The target was a DUF5133 domain-containing protein from Streptomyces, or possibly one domain of it. The binding site lay on a helical face and an adjoining loop, and the binder was a 119-residue nanobody, numbered sequentially rather than by an antibody scheme. All structures and outcomes described here were computed, and none was measured experimentally.

Target sequence: MLLPDRHLVADLLSRYRAWERLVLADPLDTTTRSRFEDVAYTLCVLMGQRTAREAIVKAEAYLRRIKPVPIFPEGTERVGPGVGDRP

Starting nanobody: QVQLQESGGGLVQAGGSLRLSCAASGISISGNMIAWYRQTPGKQRERIAIILLDGELNYVDSVKGRFTISRDDAKNTMYLQMNSLIPEDTAVYYCNLFLRVNLTRDDFWGRGTQVTVSS

Predicted complex (target, then binder):
Amino acid sequence: MLLPDRHLVADLLSRYRAWERLVLADPLDTTTRSRFEDVAYTLCVLMGQRTAREAIVKAEAYLRRIKPVPIFPEGTERVGPGVGDRP
Amino acid sequence: QVQLQESGGGLVQAGGSLRLSCAASGISISGNMIAWYRQTPGKQRERIAIILLDGELNYVDSVKGRFTISRDDAKNTMYLQMNSLIPEDTAVYYCNLFLRVNLTRDDFWGRGTQVTVSS
Repeated sequence: MLLPDRHLVADLLSRYRAWERLVLADPLDTTTRSRFEDVAYTLCVLMGQRTAREAIVKAEAYLRRIKPVPIFPEGTERVGPGVGDRP
Repeated sequence: QVQLQESGGGLVQAGGSLRLSCAASGISISGNMIAWYRQTPGKQRERIAIILLDGELNYVDSVKGRFTISRDDAKNTMYLQMNSLIPEDTAVYYCNLFLRVNLTRDDFWGRGTQVTVSS
């Protein structure tokens, strides 16, 4: 149903993880919690899920659906998976 | 009761422009994300444009540079400006409001407006 921009999803998932850690470190910081909730809501919208937990699972699965990576013989580093993840 | 009503669709020649409007009633669009979708017969509905919470605009590649999503919270209305239209843009266009509910969302859809681009 929804085919979100892979770069946007990857960036939001990274921000979600970062804000999640900050909320855990200081659960009473309302600004940090508000940022965390904003990212969670955005992921719910983009992944077409009602809850953050479902949205995270779907976002991770969506990002794993990369095009088949050709396995080149040794010495071919033209398009390597170790050179930054593709969207 | 929340209602979204699209308008501005119709028949247009390739290369032409249209501006779609989506008026909301029963809820303020302020504070909620909004998007435009389109659907051709036999295919899944595709989100083509969205306004993020921070105001950043995001588009699918097929419409980047040609379509512009915008909102006017004072008029409780969202818009889609469509330029340089091609026959592949022929579809029913839907606006979508994502109501924020804590860490969840609930969404409302318009009834759709037909856009037909003739070659």

Each mutant was made from, and compared with, the working design, meaning the best one up to that point. Mutations always refer to the nanobody.

R105D and D106F altered CDR3, where R105 lay against target Y41, C44 and V45 and hydrogen-bonded to the G48–R50 backbone, while D106 formed a salt bridge with target R50. Predicted affinity fell sharply, and no reliable complex emerged. Shortening R105 and neutralizing D106 probably weakened the hold on the loop.

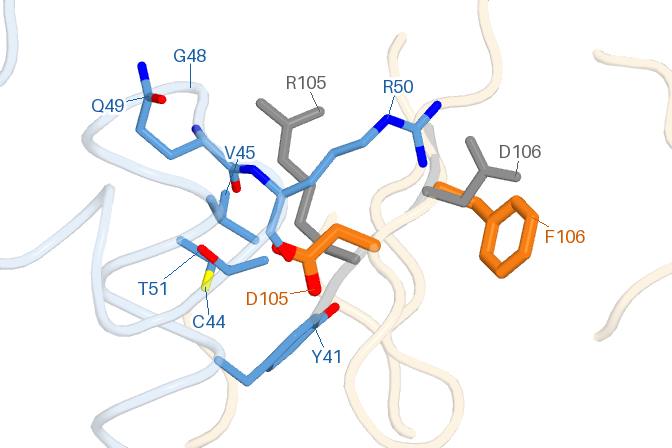
R105D and D106F overlaid on the earlier pose near target Y41, V45 and R50, with old side chains gray, new ones orange and target residues blue. Throughout, dashed lines are the polar contacts of just the one model drawn; the text counts only contacts that most of the models share.

M33D and F98V replaced CDR1 and CDR3 residues that touched target Y41 and V45, both hydrogen-bonding to Y41 through their backbones. A steep fall in predicted affinity followed, with the binding mode unresolved. This largely nonpolar patch may have tolerated neither a buried charge nor the loss of a ring.

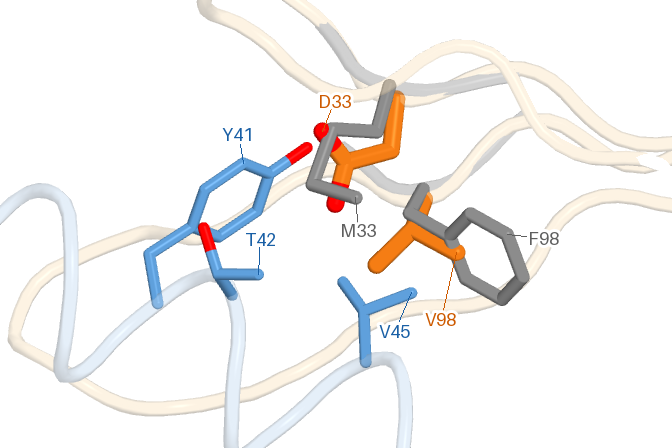
M33D and F98V overlaid on the earlier pose beside target Y41, T42 and V45.

R100N and T104E changed an arginine that paired with target D38 and rested on Y41, and a threonine touching target R50 and T51. Predicted affinity fell, and the placement became uncertain. Asparagine cannot form the salt bridge, a plausible cause, although the glutamate could also have contributed.

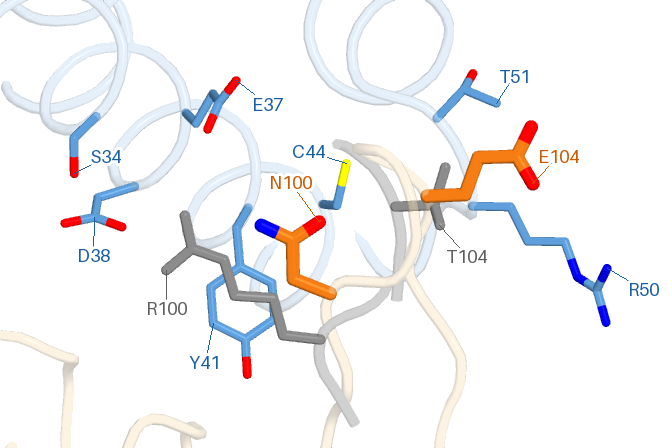
R100N and T104E with target D38, Y41, R50 and T51.

T104V and R105Y exchanged the same threonine and the arginine spanning target Y41 to R50. Predicted affinity rose markedly, and this became the working design. In a shifted pose, V104 touched target R50, while Y105 lay against Y41, C44, V45 and R50. Binder D107 also gained a salt bridge with target R50. A ring may fill the space between helix and loop better than a flexible arginine, though neither mutation was tried alone.

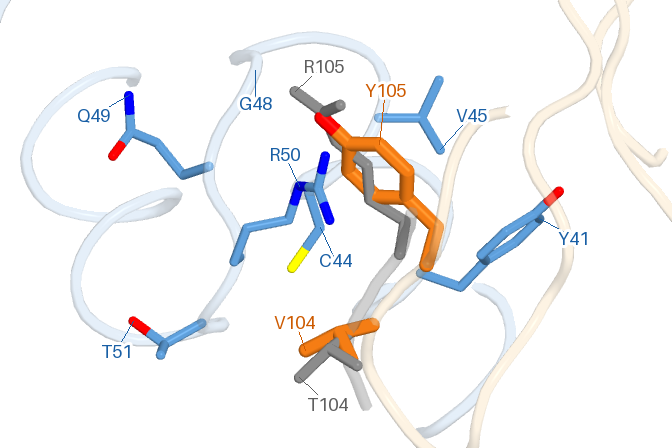
R105Y and T104V with target Y41, C44, V45 and R50.

V104S and D107M replaced two residues contacting target R50, through packing and a salt bridge respectively. Predicted affinity rose, and both were carried forward. S104 hydrogen-bonded to the backbone of target R50, whereas M107 only grazed R78. The pose shifted, bringing framework R45 and R47 into backbone hydrogen bonds with target M1. These new polar contacts may have outweighed the lost salt bridge.

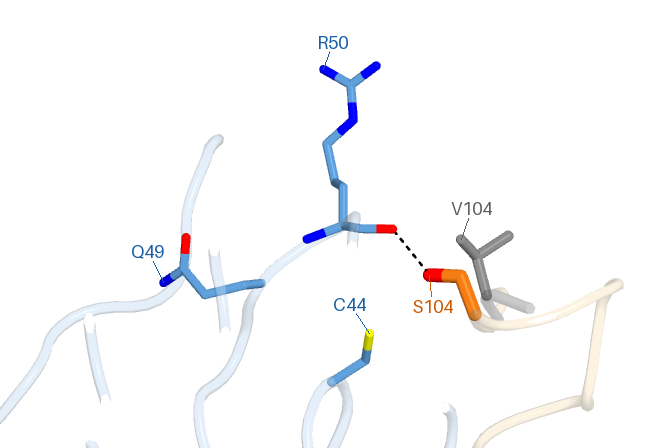
V104S near target C44, Q49 and R50, with the old binder overlaid on the new pose.

In CDR2, L53T and N58Q changed a leucine touching target D38 and Y41 and an asparagine touching target L8. Predicted affinity held steady, and the working design was kept. T53 lost contact with target D38 but hydrogen-bonded to T42, apparently an even exchange, while Q58 stayed against L8.

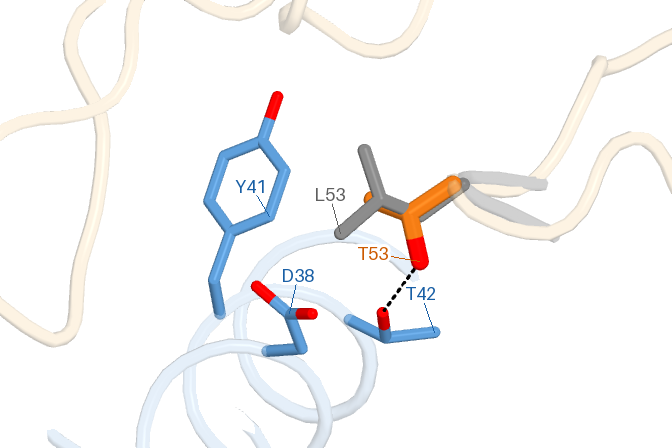
L53T beside target D38, Y41 and T42.

M33L and N58L put leucines in place of the methionine on target Y41, T42 and V45 and the asparagine on target L8. The result was a fall in predicted affinity. L58 still touched target L8, but L33 no longer reached T42, and some framework contacts with target M1 and F72 disappeared. The branched side chains may have subtly changed how the nanobody sat.

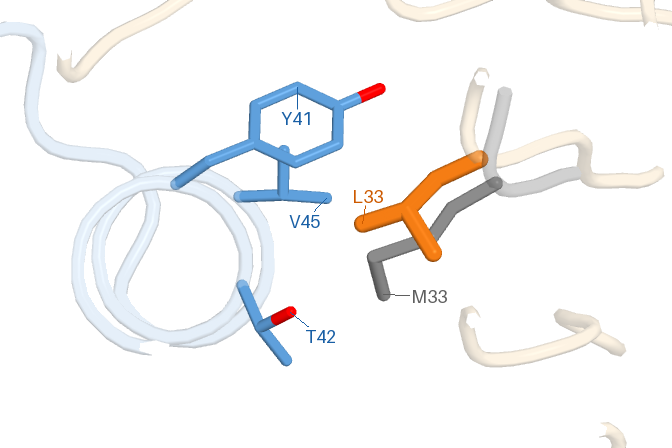
M33L beside target Y41, T42 and V45.

L52V and F98W shortened a residue touching target L8 and enlarged the ring against target Y41 and V45. Predicted affinity dropped substantially. The pose shifted, with V52 meeting target T42 and W98 meeting V45 and G48. Binder S104 lost its hydrogen bond and Y105 its contact with target V45, suggesting that the indole crowded the neighboring part of CDR3.

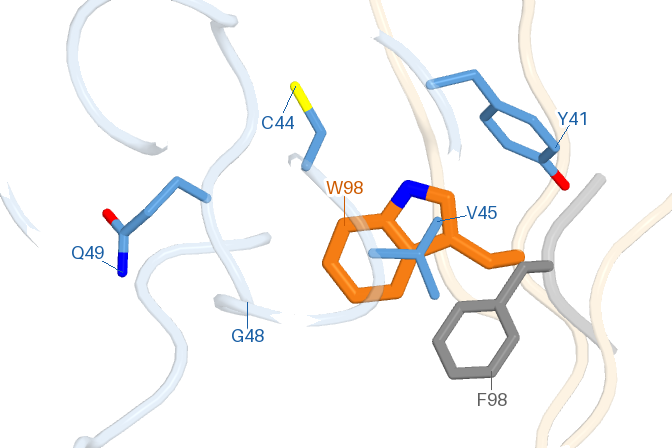
F98W with target Y41, V45 and G48.

L52R and R100W replaced the leucine on target L8 and the arginine bound to target E37, D38 and Y41. Predicted affinity fell. The nanobody adopted a different pose, with R52 pairing with target E20 and W100 lying among Y16, F36, A40 and nearby residues. The new contacts apparently did not compensate for the original arrangement.

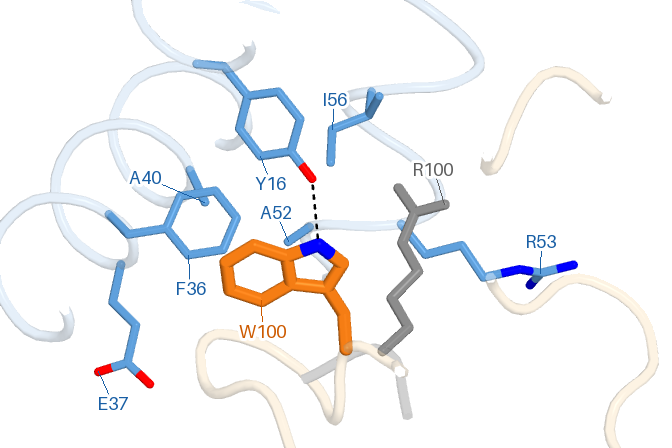
R100W among target Y16, F36, E37 and A40, with the old binder overlaid on the new pose.

M33W and M107H exchanged one methionine on target Y41, T42 and V45 and another at the edge of target R78. There was a large fall in predicted affinity, and no pose could be assigned with confidence. Tryptophan was possibly too bulky against the helix, although the histidine's effect was not separated.

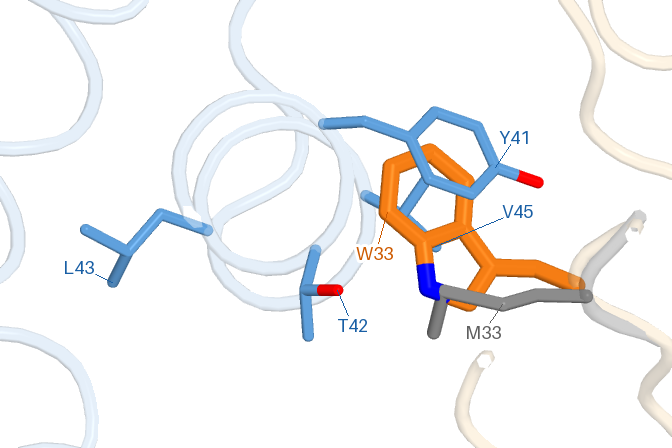
M33W overlaid on the earlier pose near target Y41, T42 and V45.

M33S and F98Y altered the methionine and phenylalanine flanking target Y41 and V45. Predicted affinity rose, making this the working design. Both backbone hydrogen bonds to target Y41 persisted, with S33 touching Y41 and Y98 touching V45. Binder L52 reached target T42 and binder D54 formed a salt bridge with target R15, although binder E56 came close to the like-charged target D11. A smaller residue at 33 may have accommodated the added hydroxyl and let CDR2 settle against the target.

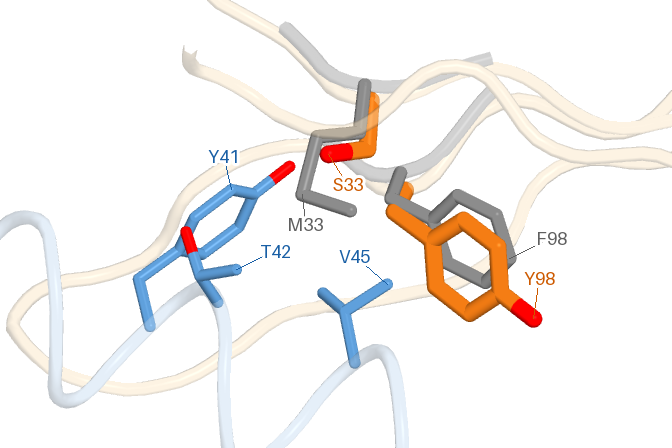
M33S and F98Y with target Y41, T42 and V45.

I50V and F108Q changed an isoleucine in marginal contact with target V45 and a phenylalanine resting on target R78. Predicted affinity was essentially unchanged, and neither mutation was kept. V50 remained peripheral and Q108 made no stable contact, so both side chains seemed to contribute little.

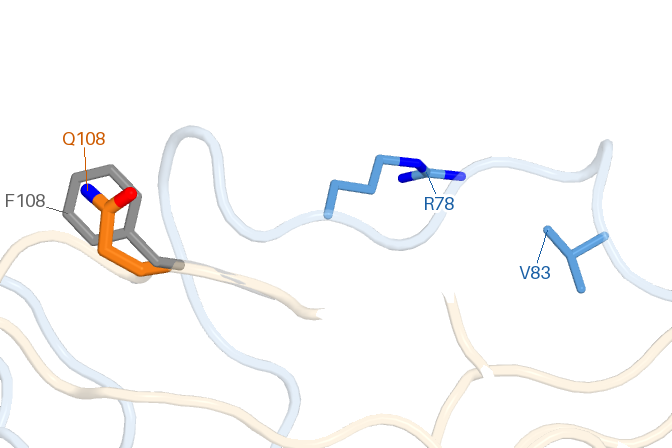
F108Q near target R78 and V83.

Y105R and M107D restored two starting residues. Y105 had covered target Y41, C44, V45 and G48–R50, while M107 had by now come to touch target E77 and form a backbone hydrogen bond with R78. Predicted affinity fell steeply, leaving no dependable pose. Loss of the ring and an acid placed near target E77 may both have mattered, but the contacts do not explain why this pair was compatible with a pose in the starting design.

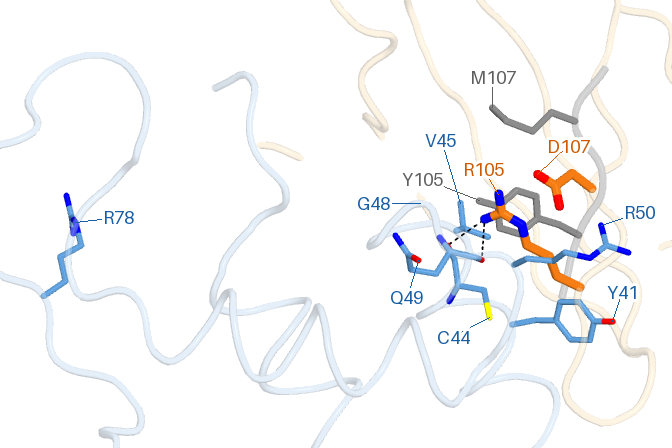
Y105R and M107D with target Y41, V45, R50 and R78.

Y98L and R100Y replaced the ring on target V45 and the arginine paired with target D38. Predicted affinity was far lower, and the complex was poorly defined. Leucine lacks the flat aromatic surface and tyrosine the positive charge, so either change could have been responsible.

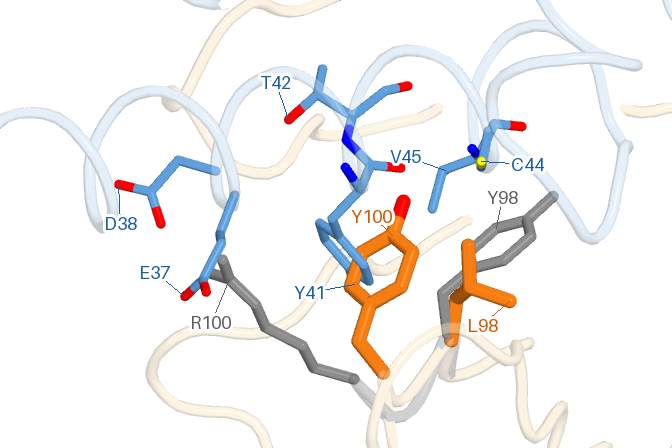
R100Y and Y98L overlaid on the earlier pose near target D38, Y41 and V45.

N32V and Y105N changed an asparagine that brushed target Y41 and the tyrosine between the target's helix and loop. A pronounced fall in predicted affinity resulted, and the pose shifted. V32 stayed marginal, while N105 hydrogen-bonded to target R50 but packed only against Y41. Hydrogen bonding apparently could not replace the ring's broad coverage.

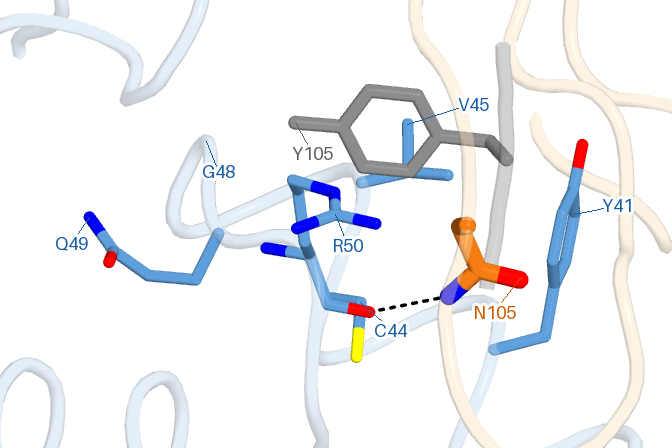
Y105N with target Y41, C44, V45 and R50.

R100S and F108I exchanged the arginine on target E37, D38 and Y41 and the phenylalanine on target R78. Predicted affinity fell heavily, without a trustworthy pose. Because position 108 had tolerated glutamine, losing the arginine was the likelier cause.

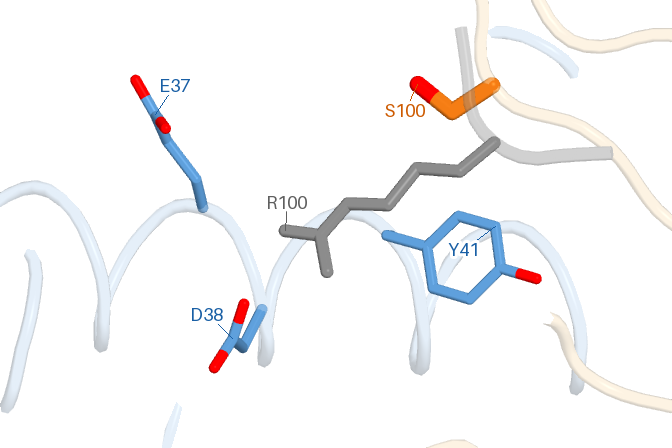
R100S overlaid on the earlier pose beside target E37, D38 and Y41.

The best design overall carried M33S, F98Y, T104S, R105Y and D107M. Its predicted affinity was far above that of the starting nanobody, and its interface was modelled with confidence.

Final nanobody: QVQLQESGGGLVQAGGSLRLSCAASGISISGNSIAWYRQTPGKQRERIAIILLDGELNYVDSVKGRFTISRDDAKNTMYLQMNSLIPEDTAVYYCNLYLRVNLSYDMFWGRGTQVTVSS

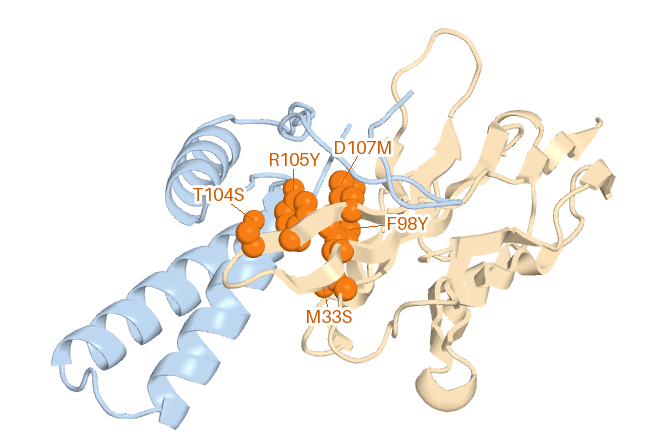
The final complex, with the target pale blue, the binder pale orange and side chains differing from the start shown as orange spheres.

The predictions favored a binder that surrounded target Y41 and V45, accepting hydrogen bonds from Y41 through its backbone at positions 33 and 98. They favored tyrosine at 105 between helix and loop, a single aromatic ring at 98 and, alongside Y98, a small serine at 33. Arginine at 100 suited target D38, and every mutant lacking it had lower predicted affinity. Around the loops, the preferred combination was serine at 104 and aspartate at 106 facing target R50, with methionine at 107 near target E77. Positions 50, 53, 58 and 108 tolerated some change.

The models argued against aspartate, leucine or tryptophan at 33, aliphatic residues or tryptophan at 98, and short polar residues at 105. Because mutations were always made in pairs, each single-position preference remains an inference.